# Fitting a nanobody to an AraC-type domain

The nanobody in this tutorial covers a surface made mostly of β-strands, where aliphatic and aromatic side chains lie among charged ones. That surface belongs to an AraC-type arabinose-binding/dimerisation domain-containing protein from Pseudomonadota.

Target sequence: MDMTTTFIKTGECARIAVPGAGEAAEVLNEALCGAKNVRGKLHWLSAGDRLQAQAPAGGHELVYLMEGDGVISLNGKDYDVKRGAGVYLGPNEAASIRPVDGALKLFHLSVPEVRD

Starting nanobody: AVQLQASGGGFVQPGGSLRLSCAASGFTSSIITIGWFRQAPGKEREFVSAIFWIFGFTYYADSVKGRFTISRDNSKNTVYLQMNSLRAEDTATYYCARSRIFYFDGGLPEEFVDVWGQGTQVTVSS

This is the structural model for those sequences.
Amino acid sequence: MDMTTTFIKTGECARIAVPGAGEAAEVLNEALCGAKNVRGKLHWLSAGDRLQAQAPAGGHELVYLMEGDGVISLNGKDYDVKRGAGVYLGPNEAASIRPVDGALKLFHLSVPEVRD
Amino acid sequence: AVQLQASGGGFVQPGGSLRLSCAASGFTSSIITIGWFRQAPGKEREFVSAIFWIFGFTYYADSVKGRFTISRDNSKNTVYLQMNSLRAEDTATYYCARSRIFYFDGGLPEEFVDVWGQGTQVTVSS
């Protein structure tokens, strides 16, 4: 089986409005690059928007702040974070992320069940 | 629930060495940043060293650079702190700590710690 490299032009991925959670675009999935066990999304949040992230049983998620400053709420506690921060969620863990004094651009990676 | 078990403390002469271990157990989530803090009697707890697990990036307080080395063993979910050229001022209780919130370029802020291990005593004395 030959290895195939795929370039993904994230600016050409469709941006879909998500009420209460700004806009999102899938930038990593099976259709774009053949990846069956990961999904990557960009999210654009404005004031009042929140991203809710929930790792399923057996799954893992990462959210990374590409642009802007925000608040990560995790286990009932708020953490003030700057651009460049990330949070990693194990199975059944949840967090929400919201902007502080501006907009956020987030990368959201989901890895369903990890088998070793 | 994630638990951290620190071990390897003891008595050592100035100039000596010790290796601390921090074993992580009870995993339903990945270890992202794990490291060490220390607290001497009558002083505030201070950062010592941390490692960003996935890429192995290491961070050190200025007071220990060149003398301490942090490393990991992925197969055992264990972090080691090799402490060389020990001095009296290294005497403290050493605590292992973990955070799920991270910066790729910046250690382990104490306010982000969500799991603390029990302390292990290091005493450097003649």

Every structure here is a model, and every effect on binding is computed from such models, not measured. Residues are numbered sequentially along each chain, without an antibody numbering scheme. Each variant is made from and compared with the template, the best nanobody so far.

## I54L+F102P

Is I54L+F102P a better binder than the starting template? No, it is predicted to bind far worse. In CDR3, F102 rests against target L62, G86 and V87 and forms a backbone hydrogen bond with G86, while I54 in CDR2 only grazes target Y88. The variant cannot be placed reliably. Proline lacks an amide hydrogen and could break the backbone pairing, although neither substitution is tested alone.

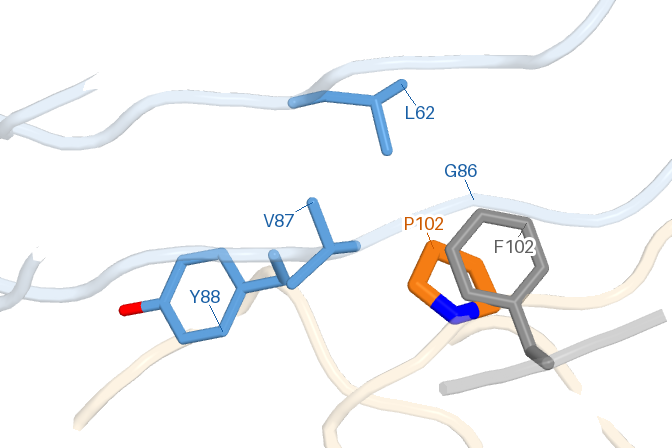
F102P beside target L62, G86, V87 and Y88, with the old side chain gray, the new one orange and the target blue. The close-ups each come from a single predicted structure, whose polar contacts are dashed; the text counts only contacts that most of the models share.

## I101Y

Does binding get better or worse with I101Y? Far worse, the prediction says. I101 in CDR3 nestles among target I72, Y79 and V87, and with tyrosine no convincing complex emerges. A long ring with a polar tip probably fits this hydrophobic patch poorly.

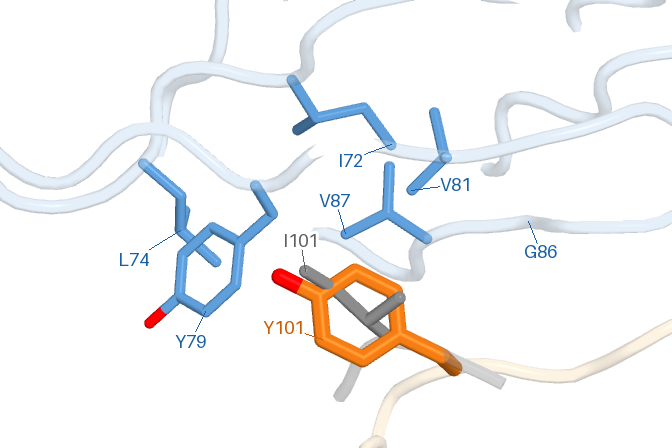
I101Y among target I72, Y79, V81 and V87.

## F104L

Would you expect F104L to help the nanobody engage? Modelled engagement is about the same. Either side chain at this CDR3 position leans on target Y64, so the contact seems not to need an aromatic ring. The template keeps F104.

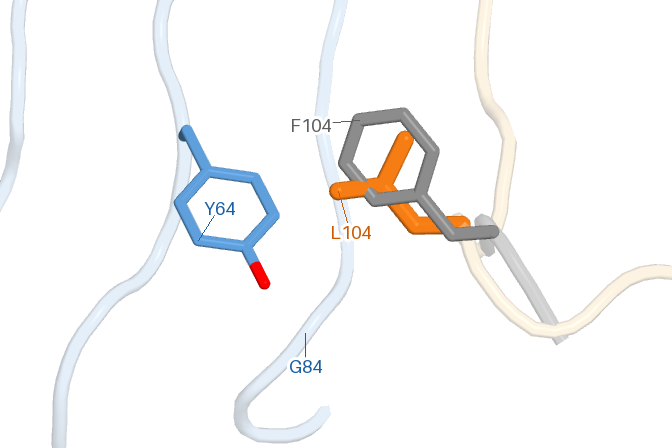
F104L beside target Y64 and G84.

## S29K

How does S29K alter the interaction? It leaves the predicted interaction essentially unaltered. S29 in CDR1 brushes target G90 and P91, whereas K29 makes a backbone hydrogen bond to target Y88. The new bond brings no evident benefit, and serine stays.

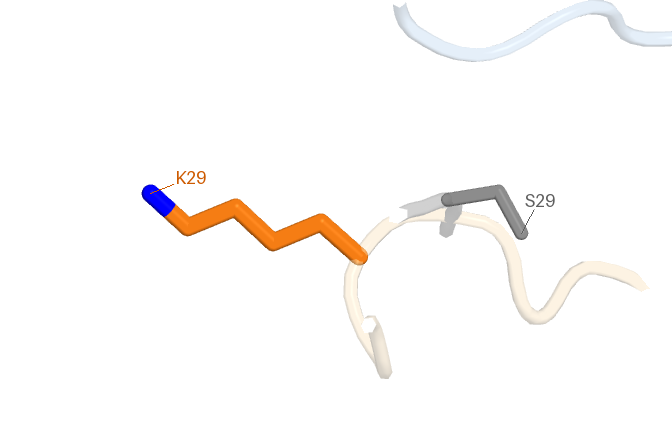
S29K, with the old binder laid onto the new pose and no target residue near enough to draw.

## I101E

Would you agree that I101E improves on the template? The prediction disagrees: it binds far worse. Isoleucine's packing against target I72, Y79 and V87 gives way to an uncertain placement. Burying a charge among those side chains is likely to be costly.

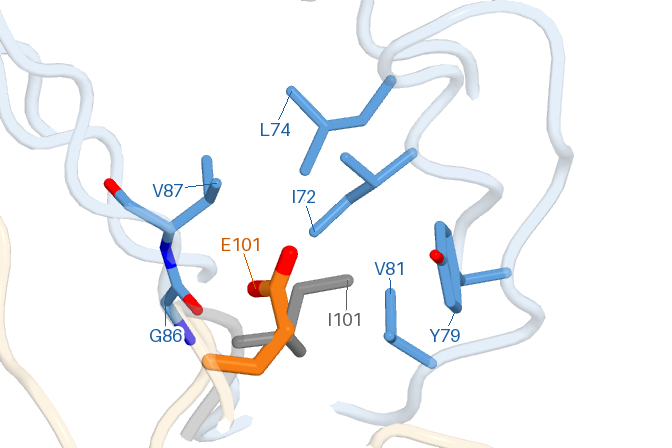
I101E laid onto the earlier design's pose, near target I72, Y79, V81 and V87.

## I32Y

Is binding stronger or weaker with I32Y? Neither, as computed. I32 in CDR1 lies against target Y88, while tyrosine finds no lasting partner, suggesting that this contact is dispensable. The template is unchanged.

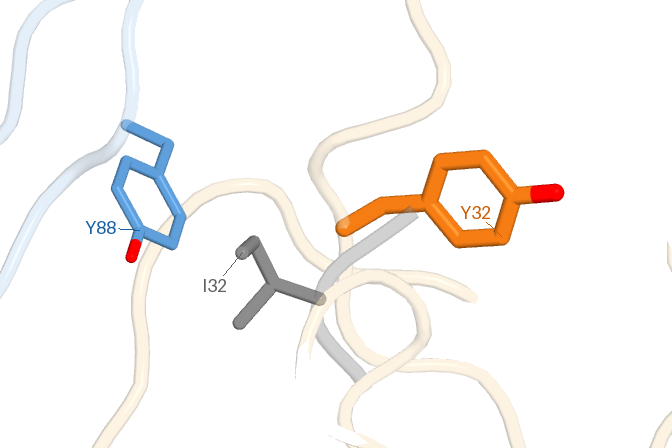
I32Y beside target Y88.

## I101F

Should I101F help engagement? No, it is expected to hinder it. Phenylalanine retains target I72, Y79 and V87 and also reaches L74 and V81, but the neighbouring binder residue F102 loses its hold on target V87. The ring may crowd the loop out of position, so touching more residues need not mean fitting better.

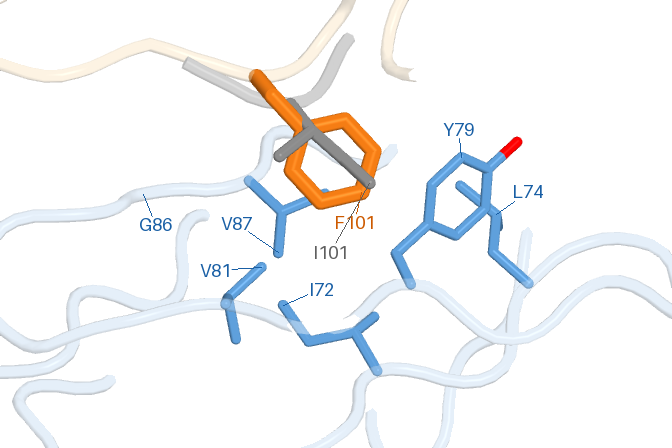
I101F among target I72, L74, Y79, V81 and V87.

## I54N

What does I54N do to the interaction? Very little, in the model. This CDR2 isoleucine only skims target Y88, and asparagine makes no consistent contact, so there is probably little to lose. I54 stays.

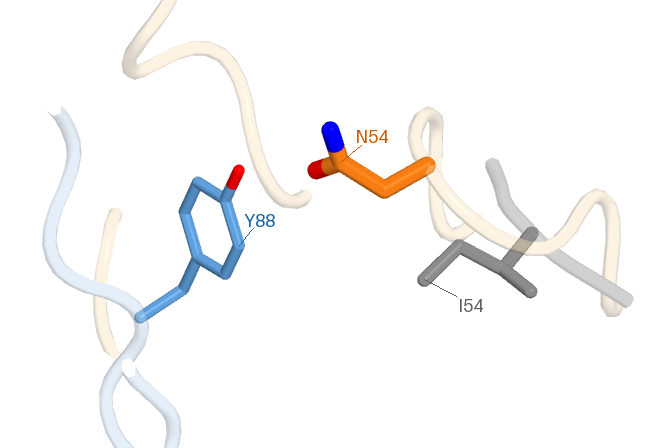
I54N near target Y88.

## I101T+F104S

Does I101T+F104S outdo the template? No, its predicted binding is worse. T101 keeps target Y79 and V87 but loses I72. S104 still lies against target Y64, now hydrogen-bonding to it and pairing backbones with target G84, while binder E111 gains a backbone hydrogen bond to target K77. Poorer hydrophobic filling at 101 may outweigh these gains, but the pair does not separate the effects.

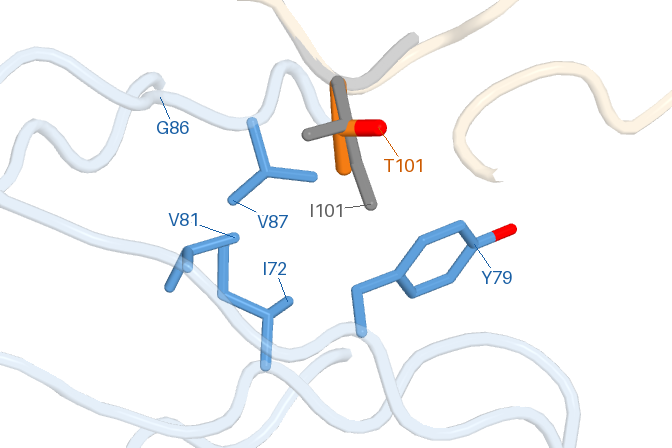
I101T among target I72, Y79, V81 and V87.

## R100Y+F112L

Which way does binding move with R100Y+F112L, both in CDR3? Most likely neither way, according to the prediction. Y100 preserves the packing on target L74 but gives up arginine's salt bridge to E93 and backbone bond with Y88. L112 holds target Y79 and releases V81, while binder I54 settles against target Y88. The contacts do not clearly explain why the losses cost so little. Neither substitution is kept.

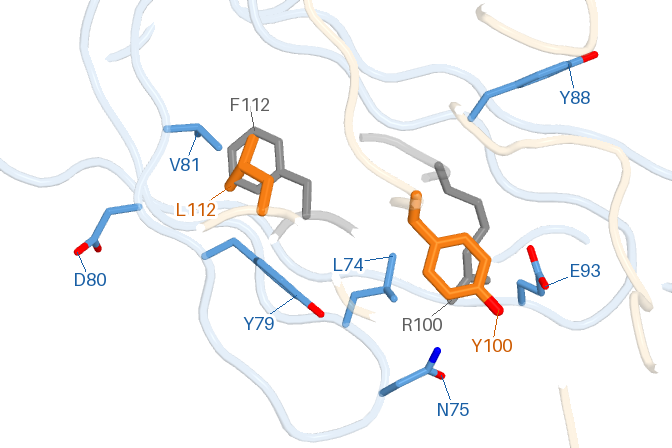
R100Y+F112L with target L74, Y79, V81, Y88 and E93.

## I101W+F112Y

Might I101W+F112Y help the nanobody grip its target? No, it is predicted to hinder it severely. In the template, these positions together cover target I72, Y79, V81 and V87, but the variant has no dependable pose. Tryptophan's bulk is a plausible cause, given the other aromatics at 101, though F112Y may contribute.

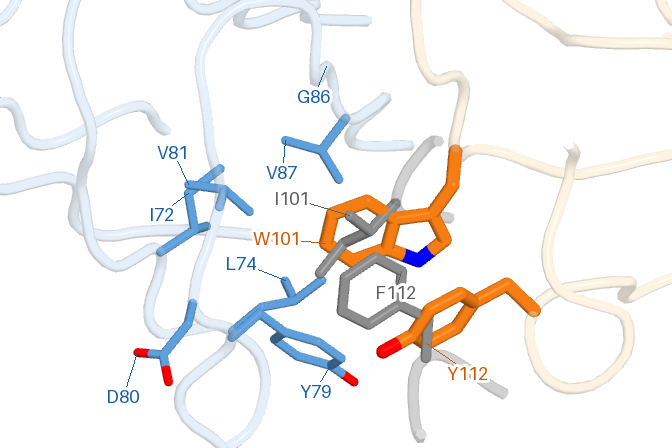
I101W+F112Y with target I72, Y79, D80, V81 and V87.

## F102L

How does the interaction respond to F102L? Its computed strength stays about level. Leucine loses the ring's packing on target L62, G86 and V87 but keeps the backbone bond with G86. Elsewhere, binder F52 meets target Y88, binder F104 meets target L62, and binder F112 leaves target Y79. Alongside the proline variant, this suggests that the backbone at 102 matters more than the ring. The template retains F102.

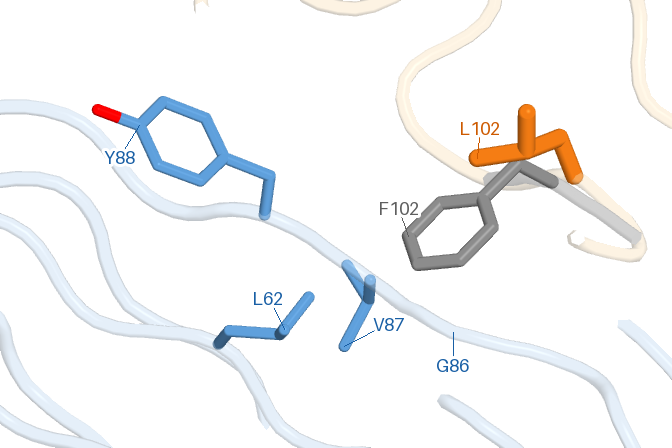
F102L beside target L62, G86, V87 and Y88.

## F112W

Is it fair to call F112W a better binder than the template? Yes, it is predicted to bind better, and it becomes the new template. Tryptophan keeps target Y79 and V81, extends to A85 and hydrogen-bonds to the backbone of D80. The indole's broader face and its NH, which phenylalanine lacks, plausibly explain the gain.

Nearby, binder F102 reaches target Y64, and binder F104 and V113 gain backbone hydrogen bonds with target G84 and K77, respectively. Binder Y103 loses its bond to the backbone of target K82.

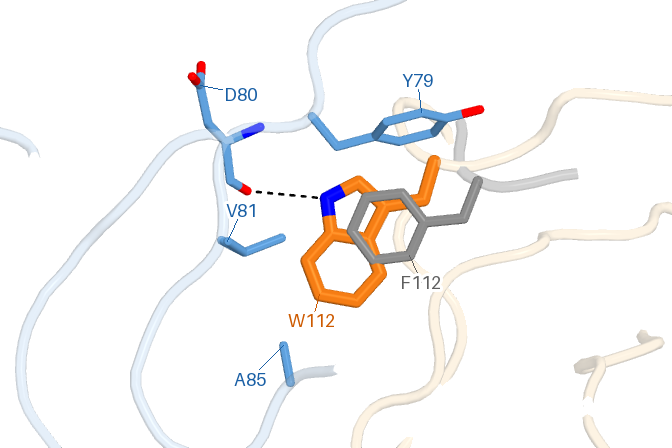
F112W with target Y79, D80, V81 and A85.

## R100G+D105N

Can you tell whether the hold on the target tightens or weakens with R100G+D105N? It is predicted to weaken. Arginine rests on target L74, bonds to the backbone of Y88 and forms a salt bridge with E93, whereas glycine hardly reaches the surface. N105 drops a faint contact with target R83, and binder D114 gains a hydrogen bond to target Y79. Since the variant with Y100 holds level without the salt bridge, lost packing or added flexibility seems a likelier cause, though D105N cannot be excluded.

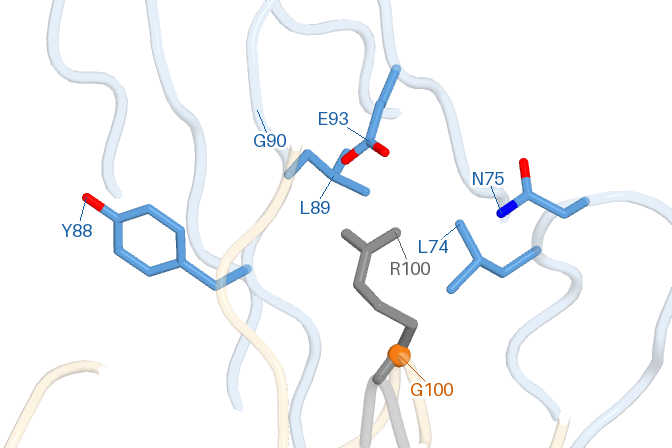
R100G near target L74, Y88 and E93.

## I34M+F52N

Do you expect I34M+F52N to aid engagement? Yes, it should help, as modelled, and both substitutions join the template. Neither position 34 in CDR1 nor 52 in CDR2 holds a steady target contact before or after. Target K77 trades its hydrogen bond with binder V113 for packing against binder D114. The effect may be indirect, as these contacts do not explain it.

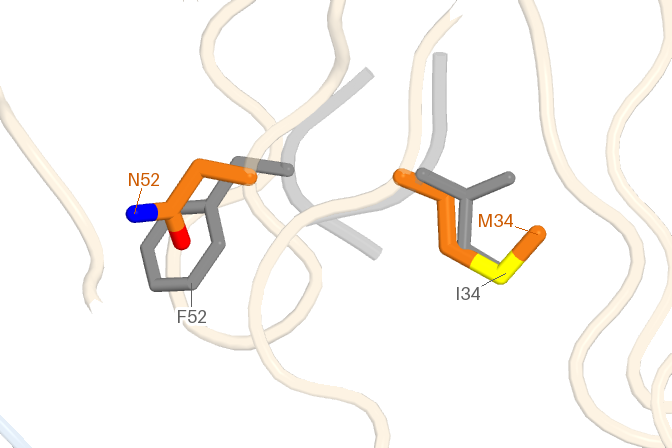
I34M+F52N, with no target residue near enough to draw.

## D105G

How does D105G change the interaction? The predicted interaction is enhanced, and the substitution is kept. D105 in CDR3 lightly touches target R83 and G84, and glycine has no stable partner. Meanwhile, binder I101 shifts from target V87 to V81. Glycine may let the loop settle more comfortably, but no direct contact accounts for the gain.

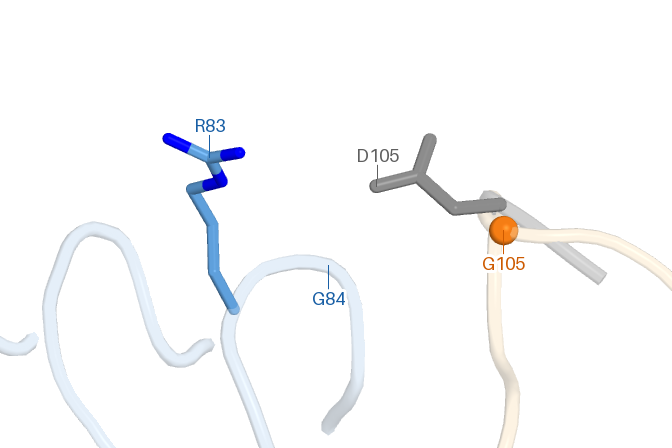
D105G near target R83 and G84.

## I34M+F52N+D105G+F112W

The best design overall carries these substitutions. It has a confidently modelled interface and is predicted to bind far better than the starting nanobody.

Final sequence: AVQLQASGGGFVQPGGSLRLSCAASGFTSSIITMGWFRQAPGKEREFVSAINWIFGFTYYADSVKGRFTISRDNSKNTVYLQMNSLRAEDTATYYCARSRIFYFGGGLPEEWVDVWGQGTQVTVSS

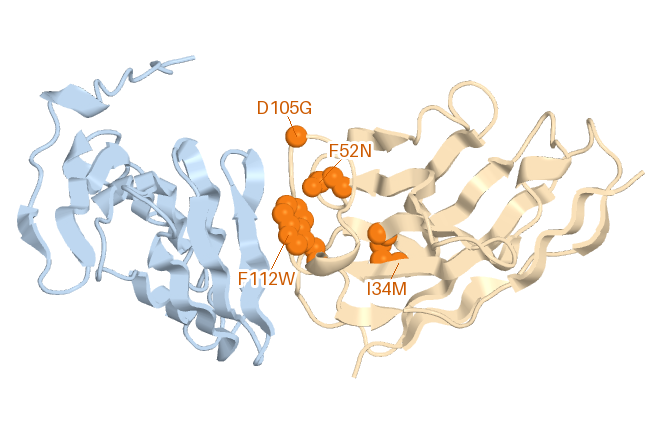
The final complex, with the target pale blue, the binder pale orange and the side chains changed by I34M+F52N+D105G+F112W as orange spheres.

The predictions favor an interface carried by CDR3, with the backbones of binder 102 and 104 bonded to target G86 and G84, and binder Y103 resting on target K82, G84 and A85. Phenylalanine or leucine serves at either 102 or 104, while proline at 102 is best avoided.

Binder position 101 looks the most demanding: isoleucine is favored, and every variant with an aromatic, charged or small polar residue there fares worse. Position 112 favors tryptophan, which covers target Y79 and V81 while bonding to the D80 backbone. Position 100 appears to need a side chain able to lie on target L74, such as arginine or tyrosine. Glycine looks unsuitable there, yet is favored at 105. Outside CDR3, the single substitutions at 29, 32 and 54 make little predicted difference, while M34 and N52 are favored as a pair.